# Changes to a nanobody against a single-stranded DNA-binding protein

The surface covered by the binder consisted of β-strands and neighbouring loops, with leucines set among polar and charged side chains. It belonged to a single-stranded DNA-binding protein from Rhodocyclales, possibly to one domain of it. All structures and outcomes below were computed, and remain unverified predictions.

Target sequence: MSAVQPIPSQSPQTTIKPGQVLVVGRCVSAKRQGQLYVHLIVMPAPDPYSSPATVEVLAKTRQADSEQDVRLLCRLGGYRRSYKSVDRETGEVRNVQTADNKLFLLED

Starting nanobody: EVQLVESGGGLVQPGGSLRLSCTASGMISSKPEMGWYRQAPGNQRELAATIAYVGLTTYADSVKGRFTISRDKNTVYLQMNSLKPEDTAVYYCHLNQNWVRLSSPQYWGQGTQVTVSS

In silico complex, binder last:
Amino acid sequence: MSAVQPIPSQSPQTTIKPGQVLVVGRCVSAKRQGQLYVHLIVMPAPDPYSSPATVEVLAKTRQADSEQDVRLLCRLGGYRRSYKSVDRETGEVRNVQTADNKLFLLED
Amino acid sequence: EVQLVESGGGLVQPGGSLRLSCTASGMISSKPEMGWYRQAPGNQRELAATIAYVGLTTYADSVKGRFTISRDKNTVYLQMNSLKPEDTAVYYCHLNQNWVRLSSPQYWGQGTQVTVSS
């Protein structure tokens, strides 16, 4: 089932695909929420002038304990959401569109 | 325990090609990483190429574009093209039981000699 390439030229088997994110960092916590585990992962700062980012990684199974260093290949997904916003000065109501981004572990 | 059996080394002219293979047997986890490291005389062992169970690959800068790693189940292959004398080394198959964890049990093969000489 592996892609066996008969052609001798470059045959990368493992390019990160569009919409995928490799998360490398230290697990701060892993907690069950419903049927999923939510992992908080602190990623190293990309340079000395930036703060480390913290992200949530959702998976069907627990991937790490607290304080463990991990690599998790994820799919960037999520939901479009809308909510009503009221201007406090005019009372005008508008629908605001936004995105709720999620990182889902690619399992398998 | 895990056993790694390598093959495919040999003597080749500069610009030539070799294909290494390594088959792992024994108790292998669901999330392994396999790969090839190399050691020239007098040097420390260095990474050449790895492939994680998810299919992600990593190459040393010195071999990128010339070497291609691939995996079929528990067998990993290293296609080495455009070989140079500086590629001369003992190539060791390596298995890391858990690619997800940055610290996990590691196993090494006995090594196969690759010699690139005019």

Residues were numbered sequentially along each chain, without an antibody scheme. All changes were made to the binder, and each design was built on and compared with the current lead, initially the starting nanobody.

## Y53D+V54I

Tyr53 and Val54, in CDR2, had no assignable partners, because the starting nanobody could not be placed reliably. The predictions marked Y53D+V54I as a loss for binding. The variant was also unplaced, so no contact explained the result.

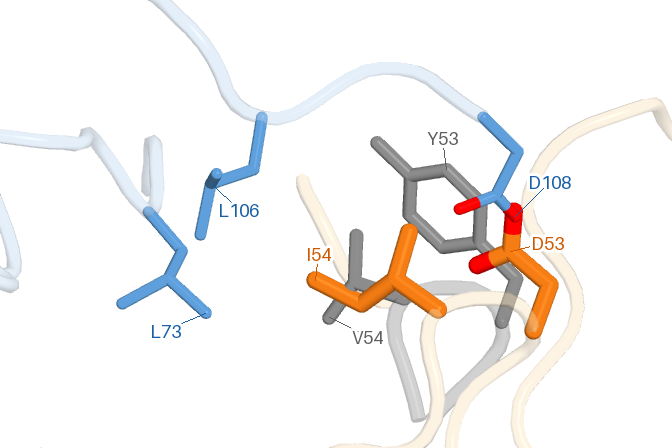
Y53D+V54I near target Leu73, Leu106 and Asp108, with the old binder overlaid on the new pose, old side chains gray, new ones orange and target residues blue. Throughout, dashed lines are the polar contacts of just the one model drawn; the text counts only contacts that most of the models share.

## T57I+W99F

Thr57 in CDR2 and Trp99 in CDR3 likewise had no known partners. With T57I+W99F, predicted binding improved, and this design became the current lead. Ile57 formed a backbone-to-backbone hydrogen bond with target Thr15, while Phe99 lay against target Leu22 and Arg71 and hydrogen-bonded to the latter through backbone. The smaller ring may have fitted better there, although neither change was isolated.

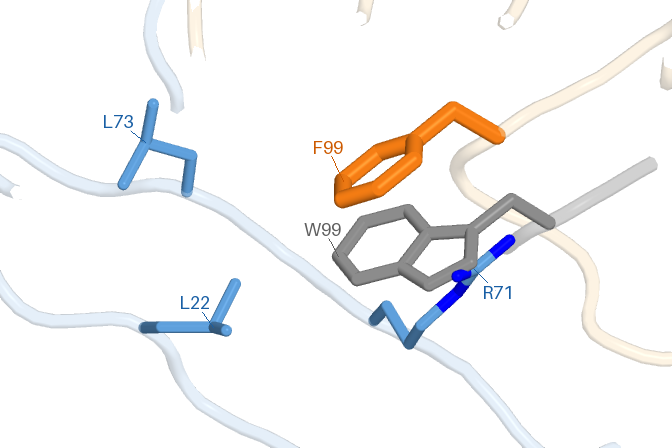
W99F beside target Leu22, Arg71 and Leu73.

## Y53R+V54Y

Tyr53 now hydrogen-bonded to the backbone of target Leu106 and touched Asp108, while Val54 rested on both. The Y53R+V54Y binder was predicted to hold the target more loosely. It had no dependable placement, perhaps because a ring crowded position 54.

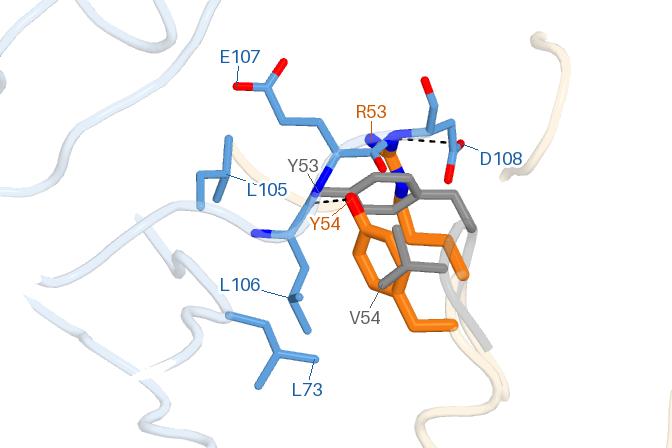
Y53R+V54Y beside target Leu73 and Leu105 through Asp108.

## E33L+V54I

Glu33 in CDR1 formed a salt bridge with target Arg71, and Val54 touched target Leu106 and Asp108. With E33L+V54I installed, the model gave a roughly equivalent binder. Leu33 only grazed Arg71, while Ile54 met target Leu73 and Leu106. Binder Lys31 exchanged its salt bridge with target Glu107 for a hydrogen bond to Gln63, and binder Tyr53 lost its hydrogen bond. These polar links appeared replaceable.

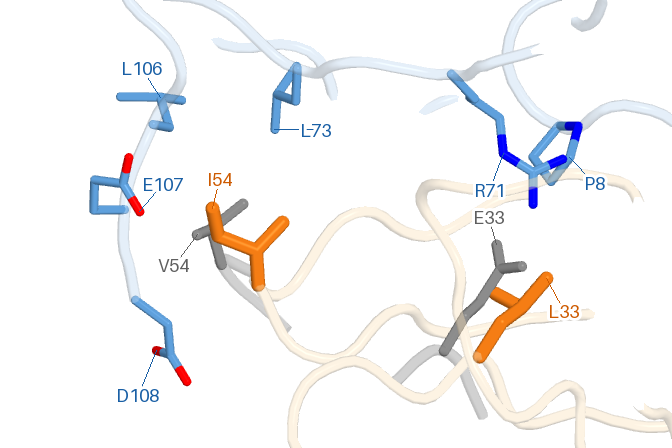
E33L+V54I near target Arg71, Leu73 and Leu106 through Asp108.

## Y53I+L102Y

Tyr53 bonded to target Leu106, while Leu102 in CDR3 paired backbones with target Asp69 and touched Asp69 and Arg71. Y53I+L102Y was expected to weaken binding greatly. No credible complex emerged; lost interactions at 53 or added bulk at 102 could have been responsible.

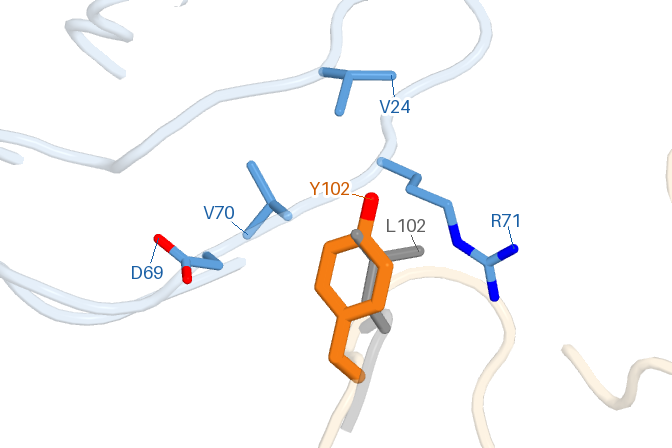
L102Y beside target Val24, Asp69, Val70 and Arg71.

## V54T+L56Y

Val54 touched target Leu106 and Asp108, and Leu56 in CDR2 lay against target Thr14, Thr15, Ile16 and Leu73. In the model, V54T+L56Y behaved much like the current lead. Thr54 met target Leu73 and Leu106, and Tyr56 covered Thr15, Ile16 and Leu22. The pose shifted and binder Ile57 lost its backbone bond, a loss the new packing may have offset.

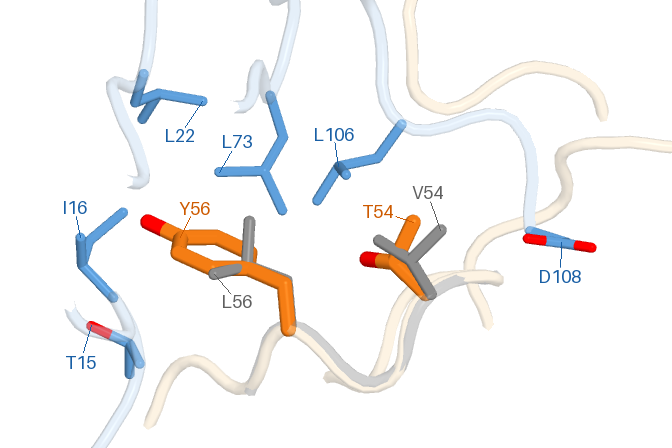
V54T+L56Y near target Thr15, Ile16, Leu22, Leu73 and Leu106, with the old binder overlaid on the new pose.

## L56Y+R101N

Leu56 occupied the same patch, and Arg101 in CDR3 hydrogen-bonded to target Gln68. L56Y+R101N made little difference to predicted binding. Tyr56 kept the leucine's partners, whereas Asn101 merely brushed target Gln68 and Asp69. Position 56 apparently had room for a ring, and the arginine's bond seemed dispensable.

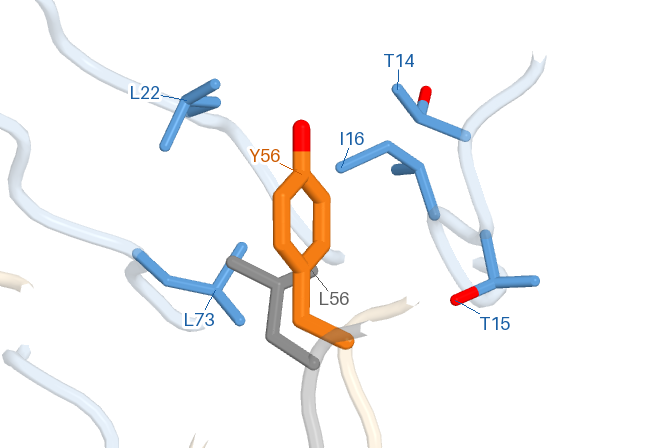
L56Y beside target Thr14, Thr15, Ile16, Leu22 and Leu73.

## I57Y+N96D

Ile57 paired backbones with target Thr15, and Asn96 in CDR3 made glancing contact with target Arg71. Computed binding worsened sharply with I57Y+N96D. The binder could not be positioned reliably, despite gaining a negative charge near the arginine. Tyrosine may have disturbed the backbone pairing.

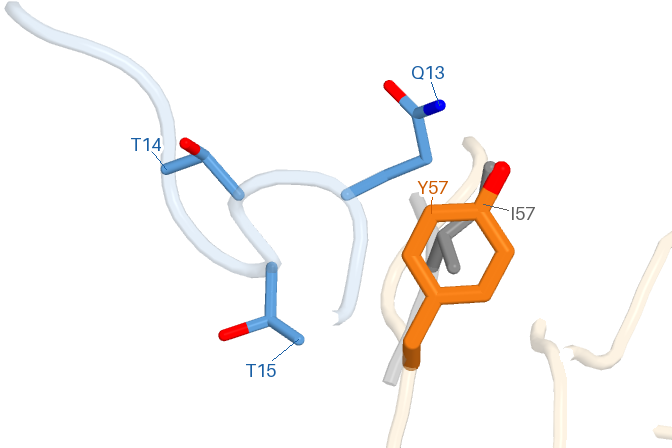
I57Y beside target Gln13, Thr14 and Thr15.

## I57N+F99D

Ile57 bonded to target Thr15, and Phe99 rested on target Leu22 and Arg71. The I57N+F99D binder was predicted to hold far more loosely. It lacked a convincing pose, plausibly because small polar residues could not replace the nonpolar surface removed.

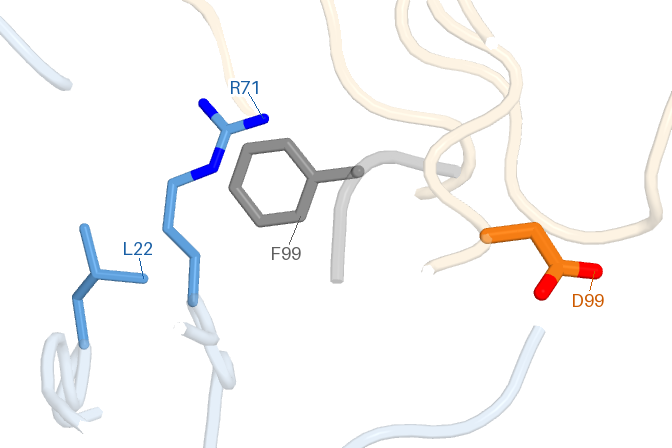
F99D near target Leu22 and Arg71, with the variant overlaid on the earlier pose.

## V54W+I57L

Val54 touched target Leu106 and Asp108, and Ile57 bonded to target Thr15. With V54W+I57L installed, the modelled binder was far inferior. Its placement was uncertain. Tryptophan may have been too large, or leucine, which lacks isoleucine's β-branch, less suited to an extended backbone.

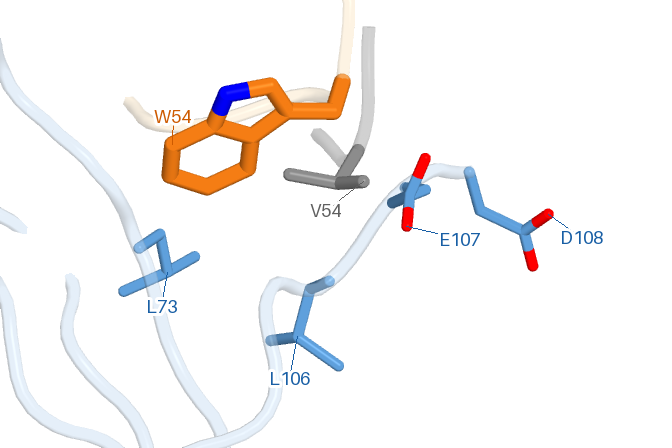
V54W beside target Leu73, Leu106, Glu107 and Asp108.

## Y59F+L102A

Tyr59 in CDR2 paired backbones with target Gln13, as Leu102 did with target Asp69. Y59F+L102A was expected to improve binding, and became the current lead. Phe59 kept its bond, but Ala102 retained only faint contact with Asp69. Binder Leu56 gained contact with target Leu22, and binder Val100 with target Val70. Trimming the side chains may have let these neighbours settle closer.

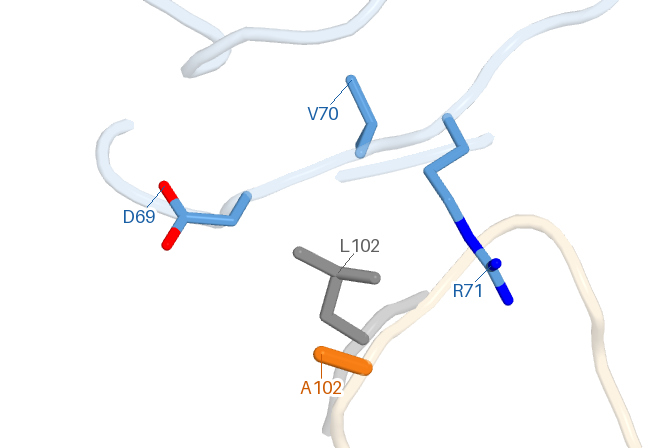
L102A beside target Asp69, Val70 and Arg71.

## K31Y+Y53M

Lys31 formed a salt bridge with target Glu107, and Tyr53 bonded to the backbone of target Leu106. In the model, K31Y+Y53M behaved as a severely compromised binder. No trustworthy pose remained. Both links had vanished harmlessly in E33L+V54I, so their loss alone was an unlikely explanation.

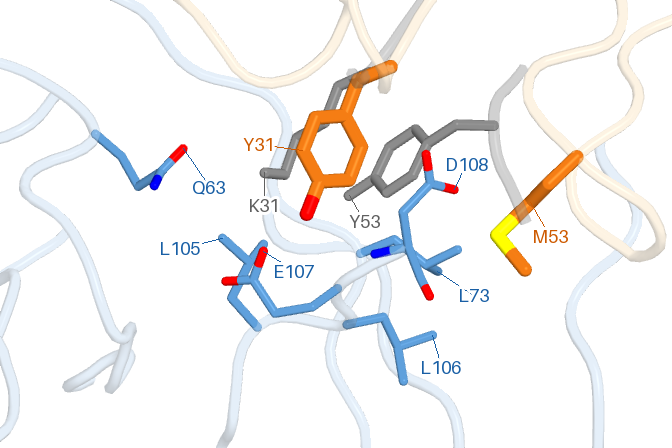
K31Y+Y53M near target Gln63, Leu73 and Leu105 through Asp108, with the variant overlaid on the earlier pose.

## L56F+F99L

Leu56 touched target Thr14, Ile16, Leu22 and Leu73, while Phe99 lay on Leu22 and Arg71. L56F+F99L came out as a large loss for predicted binding. The complex could not be modelled with confidence. Since position 56 had accepted tyrosine, suspicion fell mainly on removing the flat ring at 99.

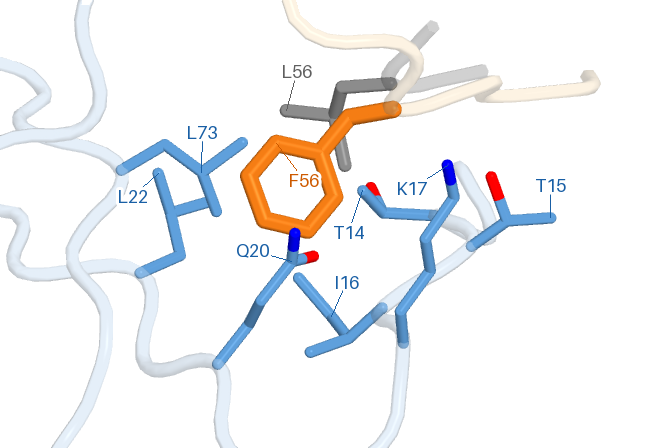
L56F near target Thr14, Ile16, Leu22 and Leu73, with the variant overlaid on the earlier pose.

## Y53N+T58E

Tyr53 bonded to target Leu106, while Thr58 in CDR2 touched target Pro12 and hydrogen-bonded to Thr14. Computed binding worsened greatly with Y53N+T58E. No reliable arrangement was found, and the contacts did not reveal which change mattered.

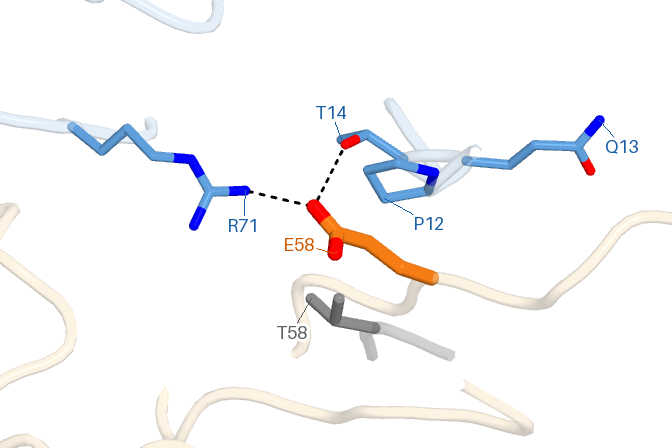
T58E near target Pro12, Gln13, Thr14 and Arg71.

## I57T+F99W

Ile57 now both bonded to and leaned on target Thr15, and Phe99 lay against target Leu22 and Arg71. The I57T+F99W binder was predicted to hold much more loosely. Restoring these starting residues left it unplaced again, supporting the value of Ile57 and Phe99 as a pair.

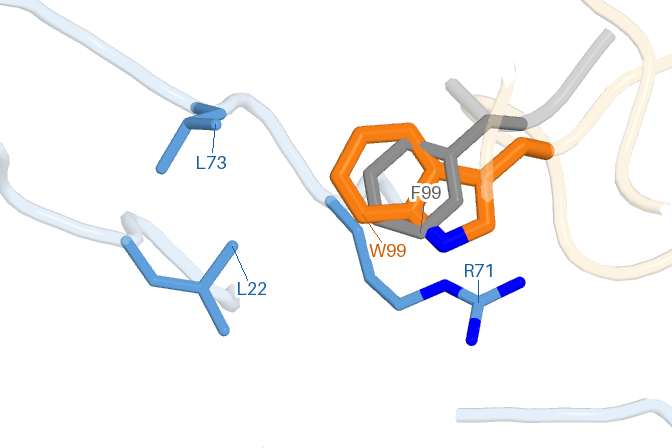
F99W beside target Leu22, Arg71 and Leu73.

## V100N+R101L

In CDR3, Val100 touched target Val70 and Leu72 and paired backbones with Arg71, while Arg101 only skimmed target Gln63, Gln68 and Asp69. With V100N+R101L installed, the model gave a superior binder, which became the current lead.

Asn100 kept the backbone bond and the Leu72 contact, and added a hydrogen bond to target Gln63. Leu101 settled against target Ala64 and Gln68, and binder Ala102 regained the backbone bond with target Asp69. This closer CDR3 fit presumably outweighed the loss of the binder's Lys31 salt bridge and Tyr53 hydrogen bond.

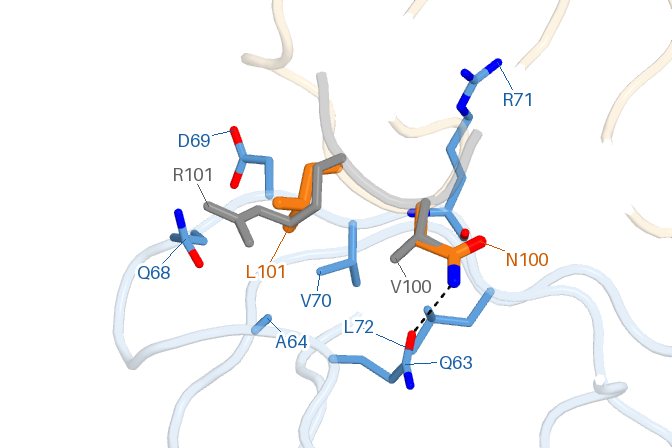
V100N+R101L beside target Gln63, Ala64 and Gln68 through Leu72.

## V54I+F59Y

Val54 rested on target Leu73 and Leu106, and Phe59 paired backbones with target Gln13. V54I+F59Y was expected to leave binding about as it was, and was not retained. Ile54 additionally reached target Glu107 and Asp108, while Tyr59 preserved the backbone bond. Neither the extra carbon nor the hydroxyl seemed important.

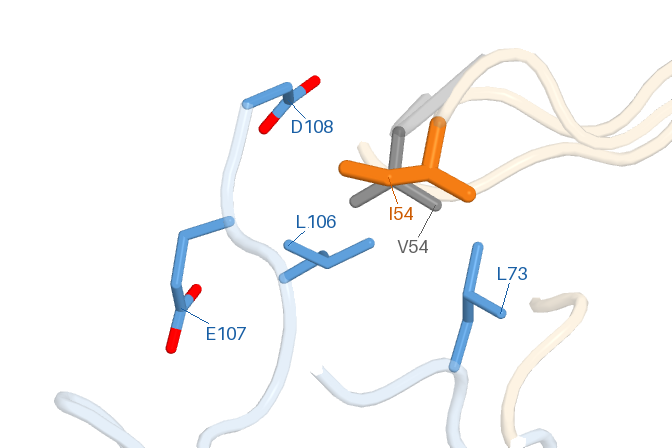
V54I beside target Leu73, Leu106, Glu107 and Asp108.

## The resulting nanobody

The best design carried T57I+Y59F+W99F+V100N+R101L+L102A. It was predicted to bind far better than the start, although confidence in its interface was only moderate.

Final sequence: EVQLVESGGGLVQPGGSLRLSCTASGMISSKPEMGWYRQAPGNQRELAATIAYVGLITFADSVKGRFTISRDKNTVYLQMNSLKPEDTAVYYCHLNQNFNLASSPQYWGQGTQVTVSS

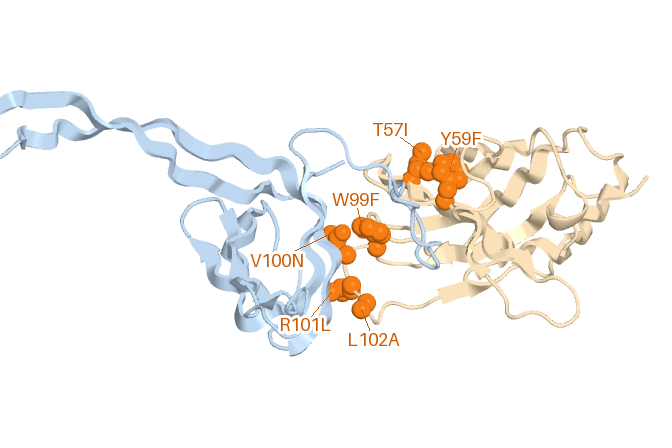
The final complex, with the target pale blue, the binder pale orange and side chains differing from the start as orange spheres.

## What the target wanted

The predictions favored backbone pairing along two stretches: binder positions 57 and 59 with target Thr15 and Gln13, and binder positions 100 and 102 with target Arg71 and Asp69. Isoleucine was preferred at 57, and phenylalanine at 99, against target Leu22 and Arg71. Asn100, Leu101 and a small residue at 102 completed the favored CDR3.

Around the target's leucines, position 54 accepted valine, isoleucine or threonine, and position 56 leucine or tyrosine. Either phenylalanine or tyrosine served at 59. Binder Asp61 and Lys64, in the framework, hydrogen-bonded to target Gln13, while binder Glu33 supplied an apparently replaceable salt bridge to target Arg71.

The predictions disfavored rings at 54 or 102 and every replacement tried for Ile57, Phe99 or Tyr53, even though Tyr53 ultimately lost its hydrogen bond. Because changes always came in pairs, these preferences for single positions remained inferences.